The starting design is a minibinder of 94 residues that lays its first helix against flavodoxin from Oceanispirochaeta, a member of a family of small electron-carrying proteins. Both the structures and the verdicts on binding here are computed, not measured in a laboratory.

Target, flavodoxin: MEEAIIVYGSKQGKTAHMADIIASVLKEKNISVLVKNVFETNPEDLLHYKFIILGSSTWSNGDLQSDFIDFERGMDDLDLKGHFAAAFGSGSSRFPYFCEAVRILEAKLRSLGSRMMLPSLMVNDLENRTDEESKEWALVLAGEIEQIH
Starting binder: MRSRRQLRGLVALHFRFVAREEGVKATEKDIKRYTKIFMEGLKDMSPEEIAEAAKSGSGKIKEAVEEAMKKHPLSDQAKFLFALAIEEFEEFLR

Co-folded model of the target and the binder:
Amino acid sequence: MEEAIIVYGSKQGKTAHMADIIASVLKEKNISVLVKNVFETNPEDLLHYKFIILGSSTWSNGDLQSDFIDFERGMDDLDLKGHFAAAFGSGSSRFPYFCEAVRILEAKLRSLGSRMMLPSLMVNDLENRTDEESKEWALVLAGEIEQIH
Amino acid sequence: MRSRRQLRGLVALHFRFVAREEGVKATEKDIKRYTKIFMEGLKDMSPEEIAEAAKSGSGKIKEAVEEAMKKHPLSDQAKFLFALAIEEFEEFLR
């Protein structure tokens, strides 16, 4: 069983691309990681991973990506004490709810008892730095995972 | 115990995070400069001392970073970001 799981909300979008970049960095650092689309994932599956990384784009109204909505609600009864977590996503500062999906995920992860490993990644689409920021963030994430081990 | 390289990475992420939370525009050049000053402030604290300062809530990290800030011209907006980043970094390490 892998040590880490990345669950992302998007089929073939920016968040899926960010998940692939993050996974690639973790694998390069010899951290075993499973990458799954949220629609393929049961919330209870998170309990099997020491390191839980959740990613969602933000819709203009501030909502999670549509497939993530039910997943996030399905997390309500989980106990994540002893787990470590991270959240990521992208959005646009043109809209009033910039990266609100990331804030929702971070709040849920904290409320269930997990410890956040680093500041959440909130990429602003207007800055055109998604790849660079995802790689930089993932390198720090890998270092936190190594520190925990 | 986190290395200084890892701490520098975390500091940069905290600056970027607080700038975005507050809607303050900070360029990548700004983030790198602020991170460098922050880490200059910590140069005389070992990683062990940094961890202990955060855990105990001593305020030594804040004092050290603020001393370094005095050596550099910083706008009021930059000083605001430093105050937030120090608080978030200390809380994170606690």

The binder's first helix does most of the work. In its middle, L10, L13 and F17 lie against a greasy patch on the target made by L118, P119, M122 and V140. Around them, polar and charged binder residues meet the target's polar rim: R2 and Q6 reach E144, R16 pairs with E136, and R20 pairs with E127 and E133. Further along, the binder's E21 pairs with the target's R103, E28 pairs with R129, and F92, from the last helix, rests on M117 and L118.

Each variant below is built on the running best, and replaces it only if it is predicted to bind better.

### Variant 1: Q6I

Problem: Residue 6 sits near the start of the binder's first helix. If you tried Q6I in the binder, what outcome for binding would you anticipate?

Solution: A large decline is predicted, so the starting design remains the running best. Q6 hydrogen-bonds through its side chain to the backbone of the target's V140 and to E144, and it packs on G143. I6 keeps only the G143 contact. The likely reason is that isoleucine's side chain cannot form hydrogen bonds. Elsewhere, F17 also loses its contacts with P119 and M122.

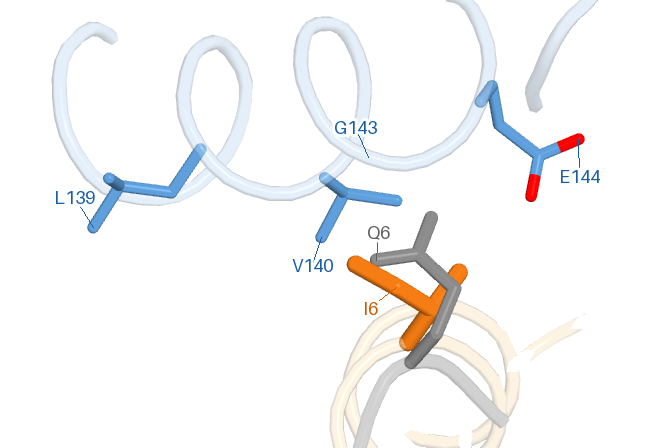
Q6I on the binder, old side chain gray and new one orange, with target residues L139, V140, G143 and E144 in blue. In every panel, a dashed line is a polar contact in that particular model; the text counts only contacts that most of the models share.

### Variant 2: L10E

Problem: Residue 10 lies one helical turn after Q6. Good or bad for predicted binding: L10E?

Solution: Bad, and by a wide margin in the prediction; the running best is unchanged. L10 packs on the target's V140 and on E144. E10 loses the V140 contact and sits near E144 with the same negative charge. Swapping a greasy side chain for an acid beside another acid probably explains the drop.

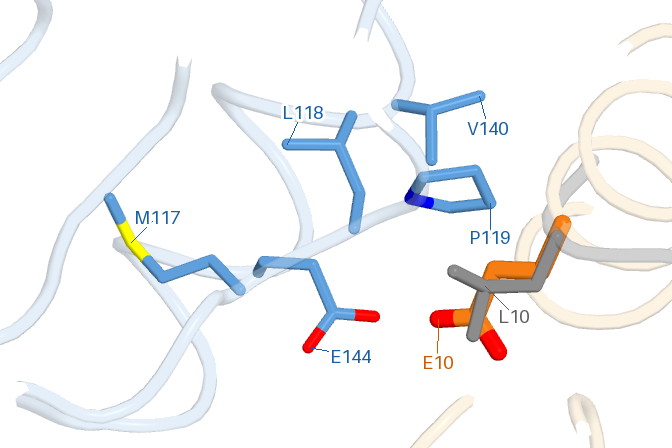
L10E on the binder, near target residues M117, L118, P119, V140 and E144.

### Variant 3: R16E

Problem: Residue 16 is in the first helix, facing an acidic stretch of the target. Had the designers chosen R16E, would the binder be expected to hold the target more firmly?

Solution: No, far less firmly, according to the model, and the running best stays. R16 forms a salt bridge with the target's E136, though it also lies near the like-charged R129. E16 gives up the salt bridge and ends up close to E133, acid beside acid. That reversal of charge is the likely cause. F17 and R20 lose contacts too.

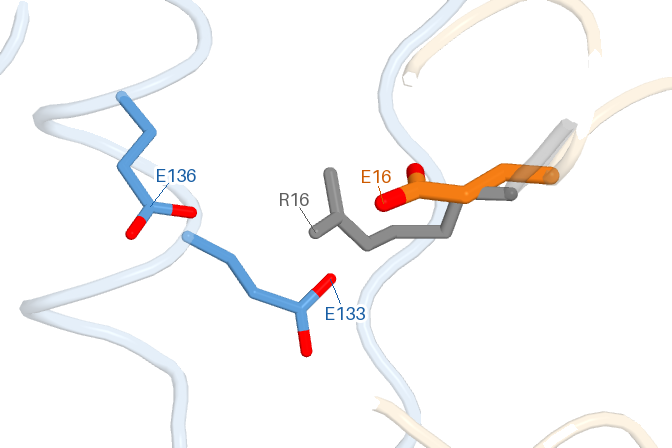
R16E on the binder, beside target residues E133 and E136.

### Variant 4: Q6E

Problem: Here position 6 receives an acid of nearly the same size as glutamine. Does the Q6E variant weaken or strengthen the predicted association of the binder with the target?

Solution: It weakens it greatly in the prediction, so the running best is kept. Q6's hydrogen bonds to E144 and to the backbone of V140 disappear, as does its packing on G143. E6 instead lies near the target's E146, a like charge. A negative side chain is probably unwelcome on this acidic edge, even when its size is right.

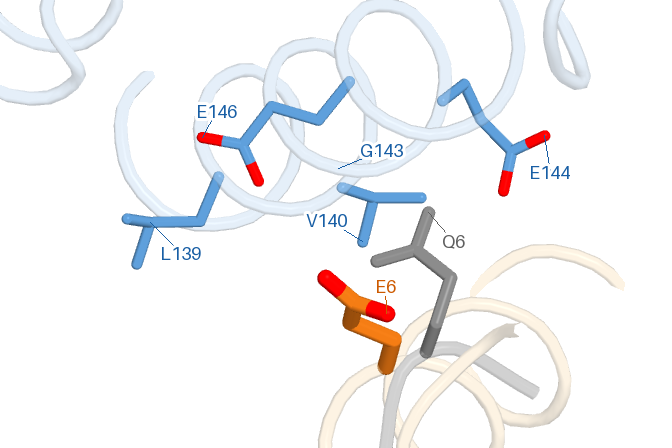
Q6E on the binder, with target residues L139, V140, G143, E144 and E146.

### Variant 5: R2F

Problem: Residue 2 belongs to the loop that leads into the first helix. If you tried R2F, what outcome for binding would you anticipate?

Solution: A large decline is predicted, and the running best holds its place. R2 forms a salt bridge with the target's E144, packs on E144 and Q147, and hydrogen-bonds to Q147 through its own backbone. For F2 the model offers no placement that can be trusted, so the new contacts cannot be read. Loss of the positive charge facing E144 is a plausible reason.

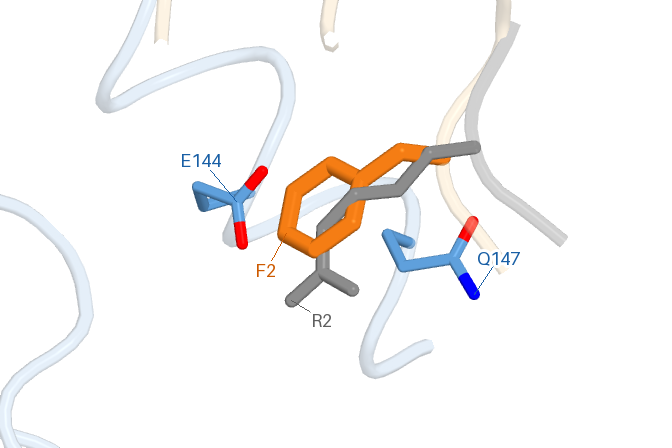
R2F on the binder, laid onto the earlier design's pose, with target residues E144 and Q147.

### Variant 6: R16D

Problem: Position 16 comes up again, now with the shorter acid. Good or bad for predicted binding: R16D?

Solution: Bad, with a large predicted loss; the running best does not change. The salt bridge between R16 and the target's E136 is gone, and D16 sits close to E133 with a matching negative charge. As with glutamate here, the likely trouble is an acid facing acids. R2 also loses its packing on E144.

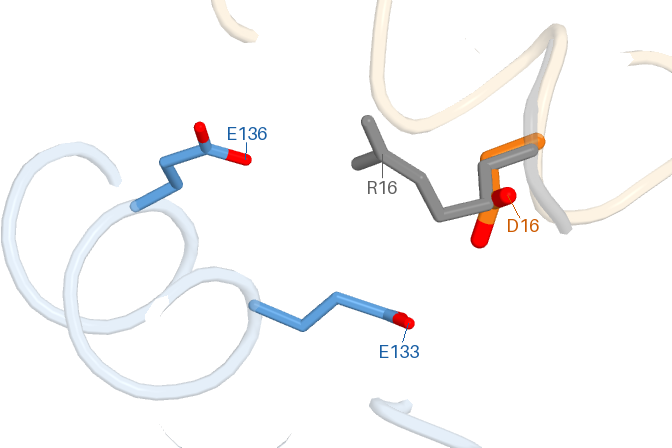
R16D on the binder, beside target residues E133 and E136.

### Variant 7: F17L

Problem: Residue 17 follows R16 in the first helix and lies over the greasy patch. Suppose the binder carries F17L: is it expected to hold the target more firmly?

Solution: No, about as firmly as before in the prediction, so the running best stays. F17 packs on the target's P119 and M122, while L17 makes no steady contact. R20 also loses its salt bridges with E127 and E133, and Q6 gains packing on V140. The contacts alone do not explain why these losses cost so little.

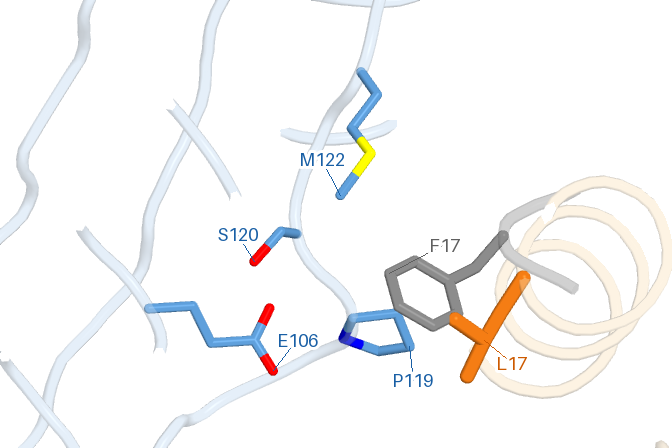
F17L on the binder, with target residues E106, P119, S120 and M122.

### Variant 8: R2V

Problem: The loop residue R2 is replaced by a small, greasy one. Does the R2V variant weaken or strengthen the predicted association of the binder with the target?

Solution: It is predicted to weaken it greatly, and the running best is retained. V2 still packs on the target's Q147, but the salt bridge and packing with E144 are lost, as is the backbone hydrogen bond to Q147. Valine carries no charge to answer E144, which is the probable reason.

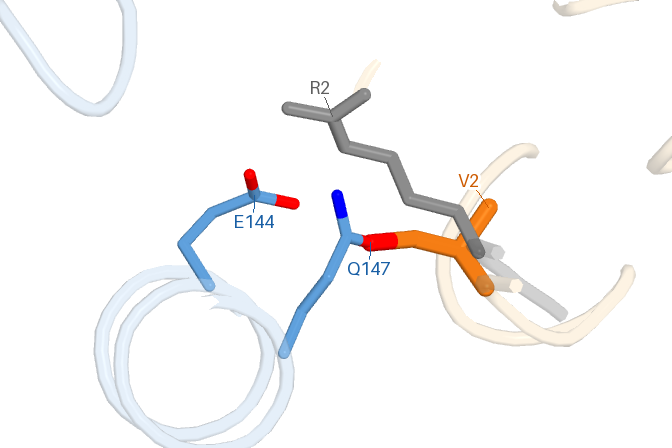
R2V on the binder, near target residues E144 and Q147.

### Variant 9: R20I

Problem: Residue 20 sits one turn beyond R16 in the first helix. If you tried R20I, what outcome for binding would you anticipate?

Solution: Essentially no change is predicted, and the running best stays. R20 packs on the target's F98 and M122, hydrogen-bonds to the backbone of M122, and forms salt bridges with E127 and E133. I20 loses all the polar contacts but keeps the packing on F98 and M122. Perhaps that greasy contact makes up for the lost charge.

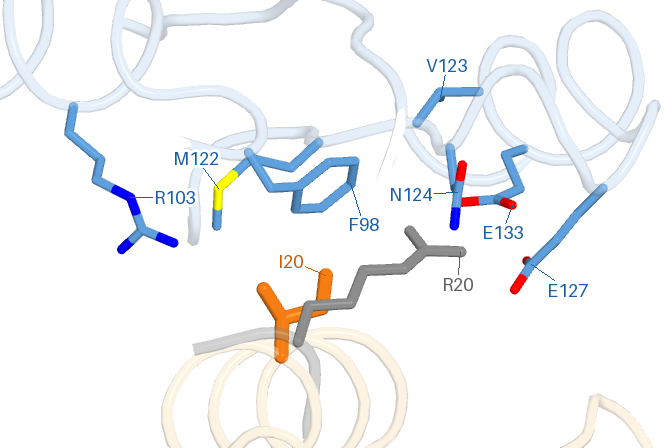
R20I on the binder, with target residues F98, R103, M122, V123, N124, E127 and E133.

### Variant 10: L13I

Problem: Residue 13 lies in the middle of the first helix, over the greasy patch. Good or bad for predicted binding: L13I?

Solution: Neither good nor bad, by the model's estimate; the running best is unchanged. L13 packs on the target's L118, P119, W137 and V140. I13 keeps all of these except L118. The two side chains are equally greasy and alike in size, which probably accounts for the even result.

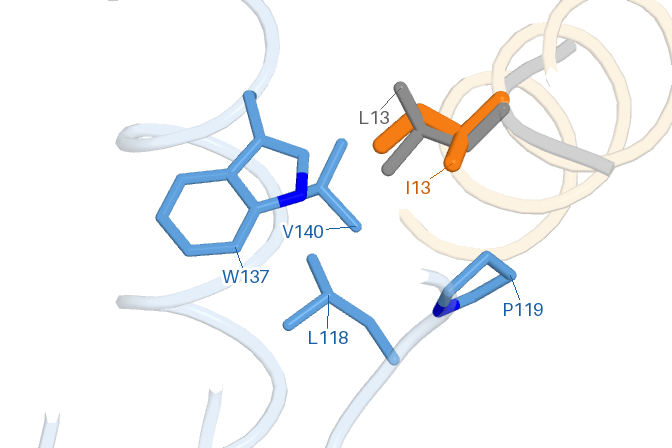
L13I on the binder, among target residues L118, P119, W137 and V140.

### Variant 11: L10A

Problem: Position 10 returns, this time cut down to a small side chain. With L10A in place, would the binder be expected to grip the target more firmly?

Solution: No, far less firmly in the prediction, so the running best remains. Where L10 packs on the target's V140 and E144, A10 only grazes V140. Alanine is probably too short to fill the space. The neighbours shift as well: Q6 loses its hydrogen bond to the backbone of V140 and its packing on G143.

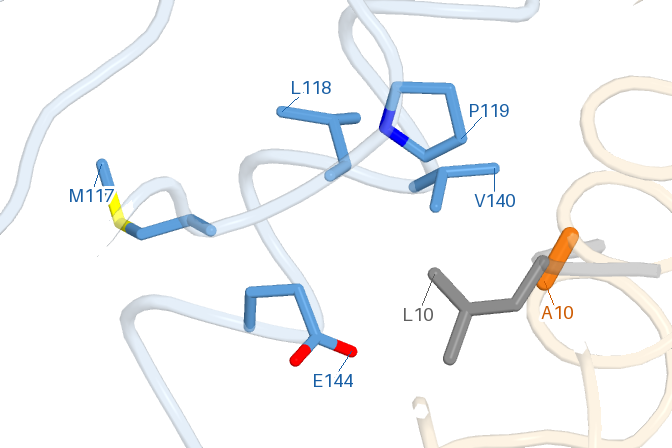
L10A on the binder, with target residues M117, L118, P119, V140 and E144.

### Variant 12: F17Y

Problem: Position 17 keeps its aromatic ring and gains a hydroxyl group. Does the F17Y variant weaken or strengthen the predicted association of the binder with the target?

Solution: It strengthens it in the prediction, and this variant becomes the running best. Y17 keeps F17's packing on the target's P119 and M122 and adds a hydrogen bond to E106. A ring that also carries a polar group seems to suit a spot where greasy residues lie beside an acid.

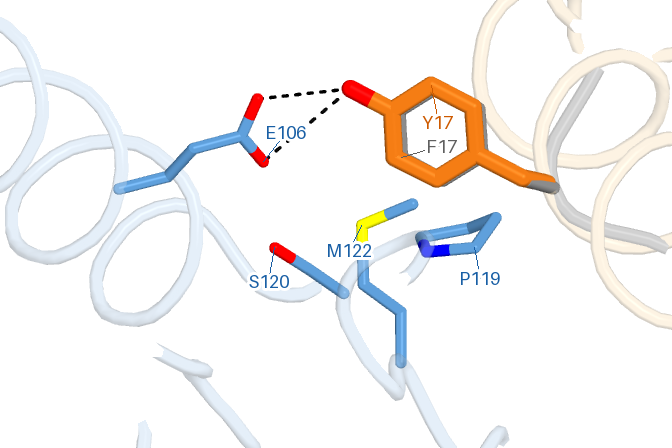
F17Y on the binder, with target residues E106, P119, S120 and M122.

### Variant 13: Y17K

Problem: The new tyrosine is now exchanged for a long, positively charged side chain. If you tried Y17K, what outcome for binding would you anticipate?

Solution: A decline is predicted, so the running best keeps Y17. K17 still packs on the target's P119 but loses M122 and the hydrogen bond to E106, and no salt bridge with E106 appears in its place. L10 gains a contact with L118. Loss of the aromatic ring is a likely reason.

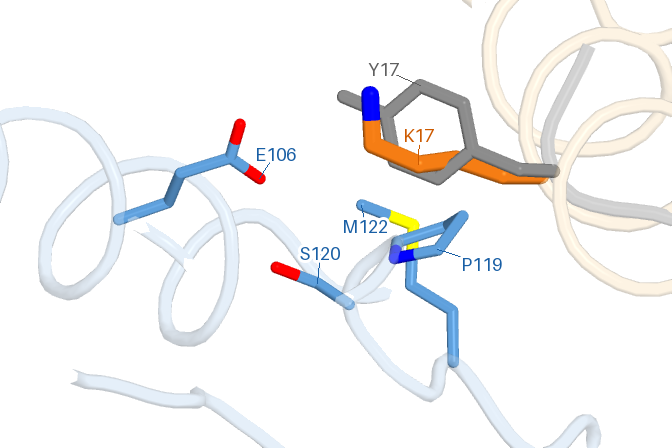
Y17K on the binder, with target residues E106, P119, S120 and M122.

### Variant 14: R2Y

Problem: Position 2 is tried with a side chain that is both aromatic and polar. Good or bad for predicted binding: R2Y?

Solution: Bad, by a large predicted margin, and the running best stands. Y2 packs on the target's E144 and hydrogen-bonds to it, but R2's salt bridge with E144 and its contacts with Q147 are gone. Q6 also loses its contacts with V140, G143 and E144. A neutral hydrogen bond probably cannot replace the lost positive charge.

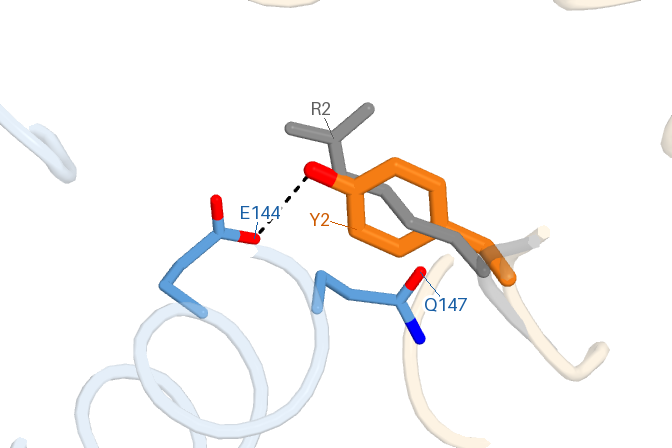
R2Y on the binder, near target residues E144 and Q147.

### Variant 15: R16Y

Problem: Position 16 now receives a large, uncharged ring. Were R16Y adopted, would the binder be expected to hold on more firmly?

Solution: No, far less firmly, the model predicts, and the running best is kept. In the running best, R16 forms salt bridges with the target's E133 and E136. Y16 has neither and makes only slight contact with R129. Without a positive charge, the side chain probably has little to offer the two acids.

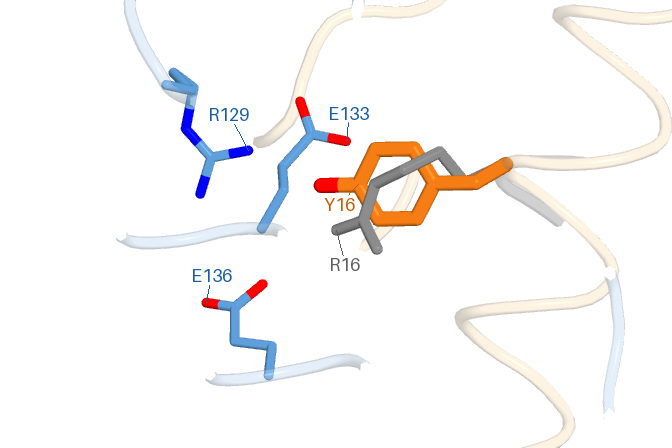
R16Y on the binder, with target residues R129, E133 and E136.

### Variant 16: A12K

Problem: Residue 12 is in the first helix, one turn before R16, and its alanine has no steady contact with the target. Does the A12K variant weaken or strengthen the predicted association?

Solution: It strengthens it, by prediction, and becomes the new running best, carrying Y17 along with K12. K12 forms a salt bridge with the target's E136, and R16 now also packs on E133. The added positive charge near these acids is the likely source of the gain.

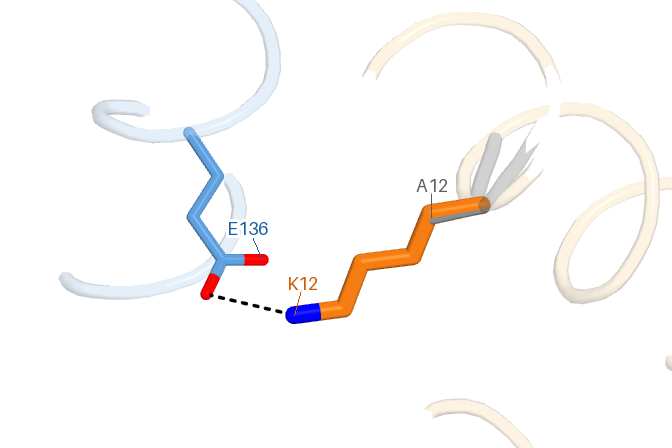
A12K on the binder, with target residue E136.

### Variant 17: Y17H

Problem: Position 17 swaps one polar aromatic ring for another. If you tried Y17H, what outcome for binding would you anticipate?

Solution: Essentially no change is predicted, so the running best keeps Y17. H17 still packs on the target's P119 but loses S120, M122 and the hydrogen bond to E106. The contacts do not explain why this costs nothing, though histidine does remain a ring with polar groups.

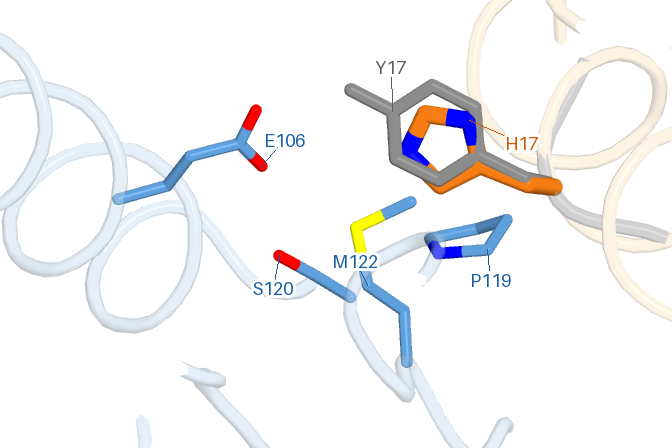
Y17H on the binder, with target residues E106, P119, S120 and M122.

### The final design

The overall best is the starting design with F17Y plus A12K, and it is predicted to bind better than the start.

Final binder: MRSRRQLRGLVKLHFRYVAREEGVKATEKDIKRYTKIFMEGLKDMSPEEIAEAAKSGSGKIKEAVEEAMKKHPLSDQAKFLFALAIEEFEEFLR

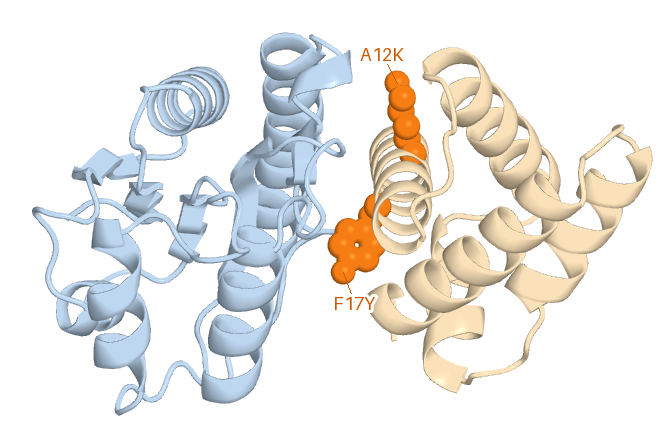
The whole modelled complex, target pale blue and binder pale orange, with the changed side chains Y17 and K12 as orange spheres.

### What this target wants from a binder

The predictions favor a helix with a greasy middle and positive charges facing the target's acids. Positions 2 and 16 carry much of the interface, and both call for arginine: every replacement tried at either is predicted to be far worse, whether acidic, greasy or aromatic. Position 12 welcomes a lysine that can reach E136.

Position 6 favors glutamine, which is neutral and able to hydrogen-bond; neither a greasy side chain nor an acid replaces it. Position 10 needs a greasy side chain with some length, since alanine and glutamate both fare far worse. Position 13 is more forgiving, accepting leucine or isoleucine equally.

At position 17, tyrosine improves on phenylalanine and lysine falls below tyrosine, but histidine matches tyrosine, so the hydrogen bond to E106 cannot be the whole story. Position 20 tolerates isoleucine despite the lost salt bridges, a reminder that a longer list of contacts does not always mean better predicted binding.

Above all, avoid placing acids opposite E133, E136, E144 and E146. An acid can still suit the target's few basic spots, as the binder's E21 and E28 do in pairing with R103 and R129, although neither position is varied here.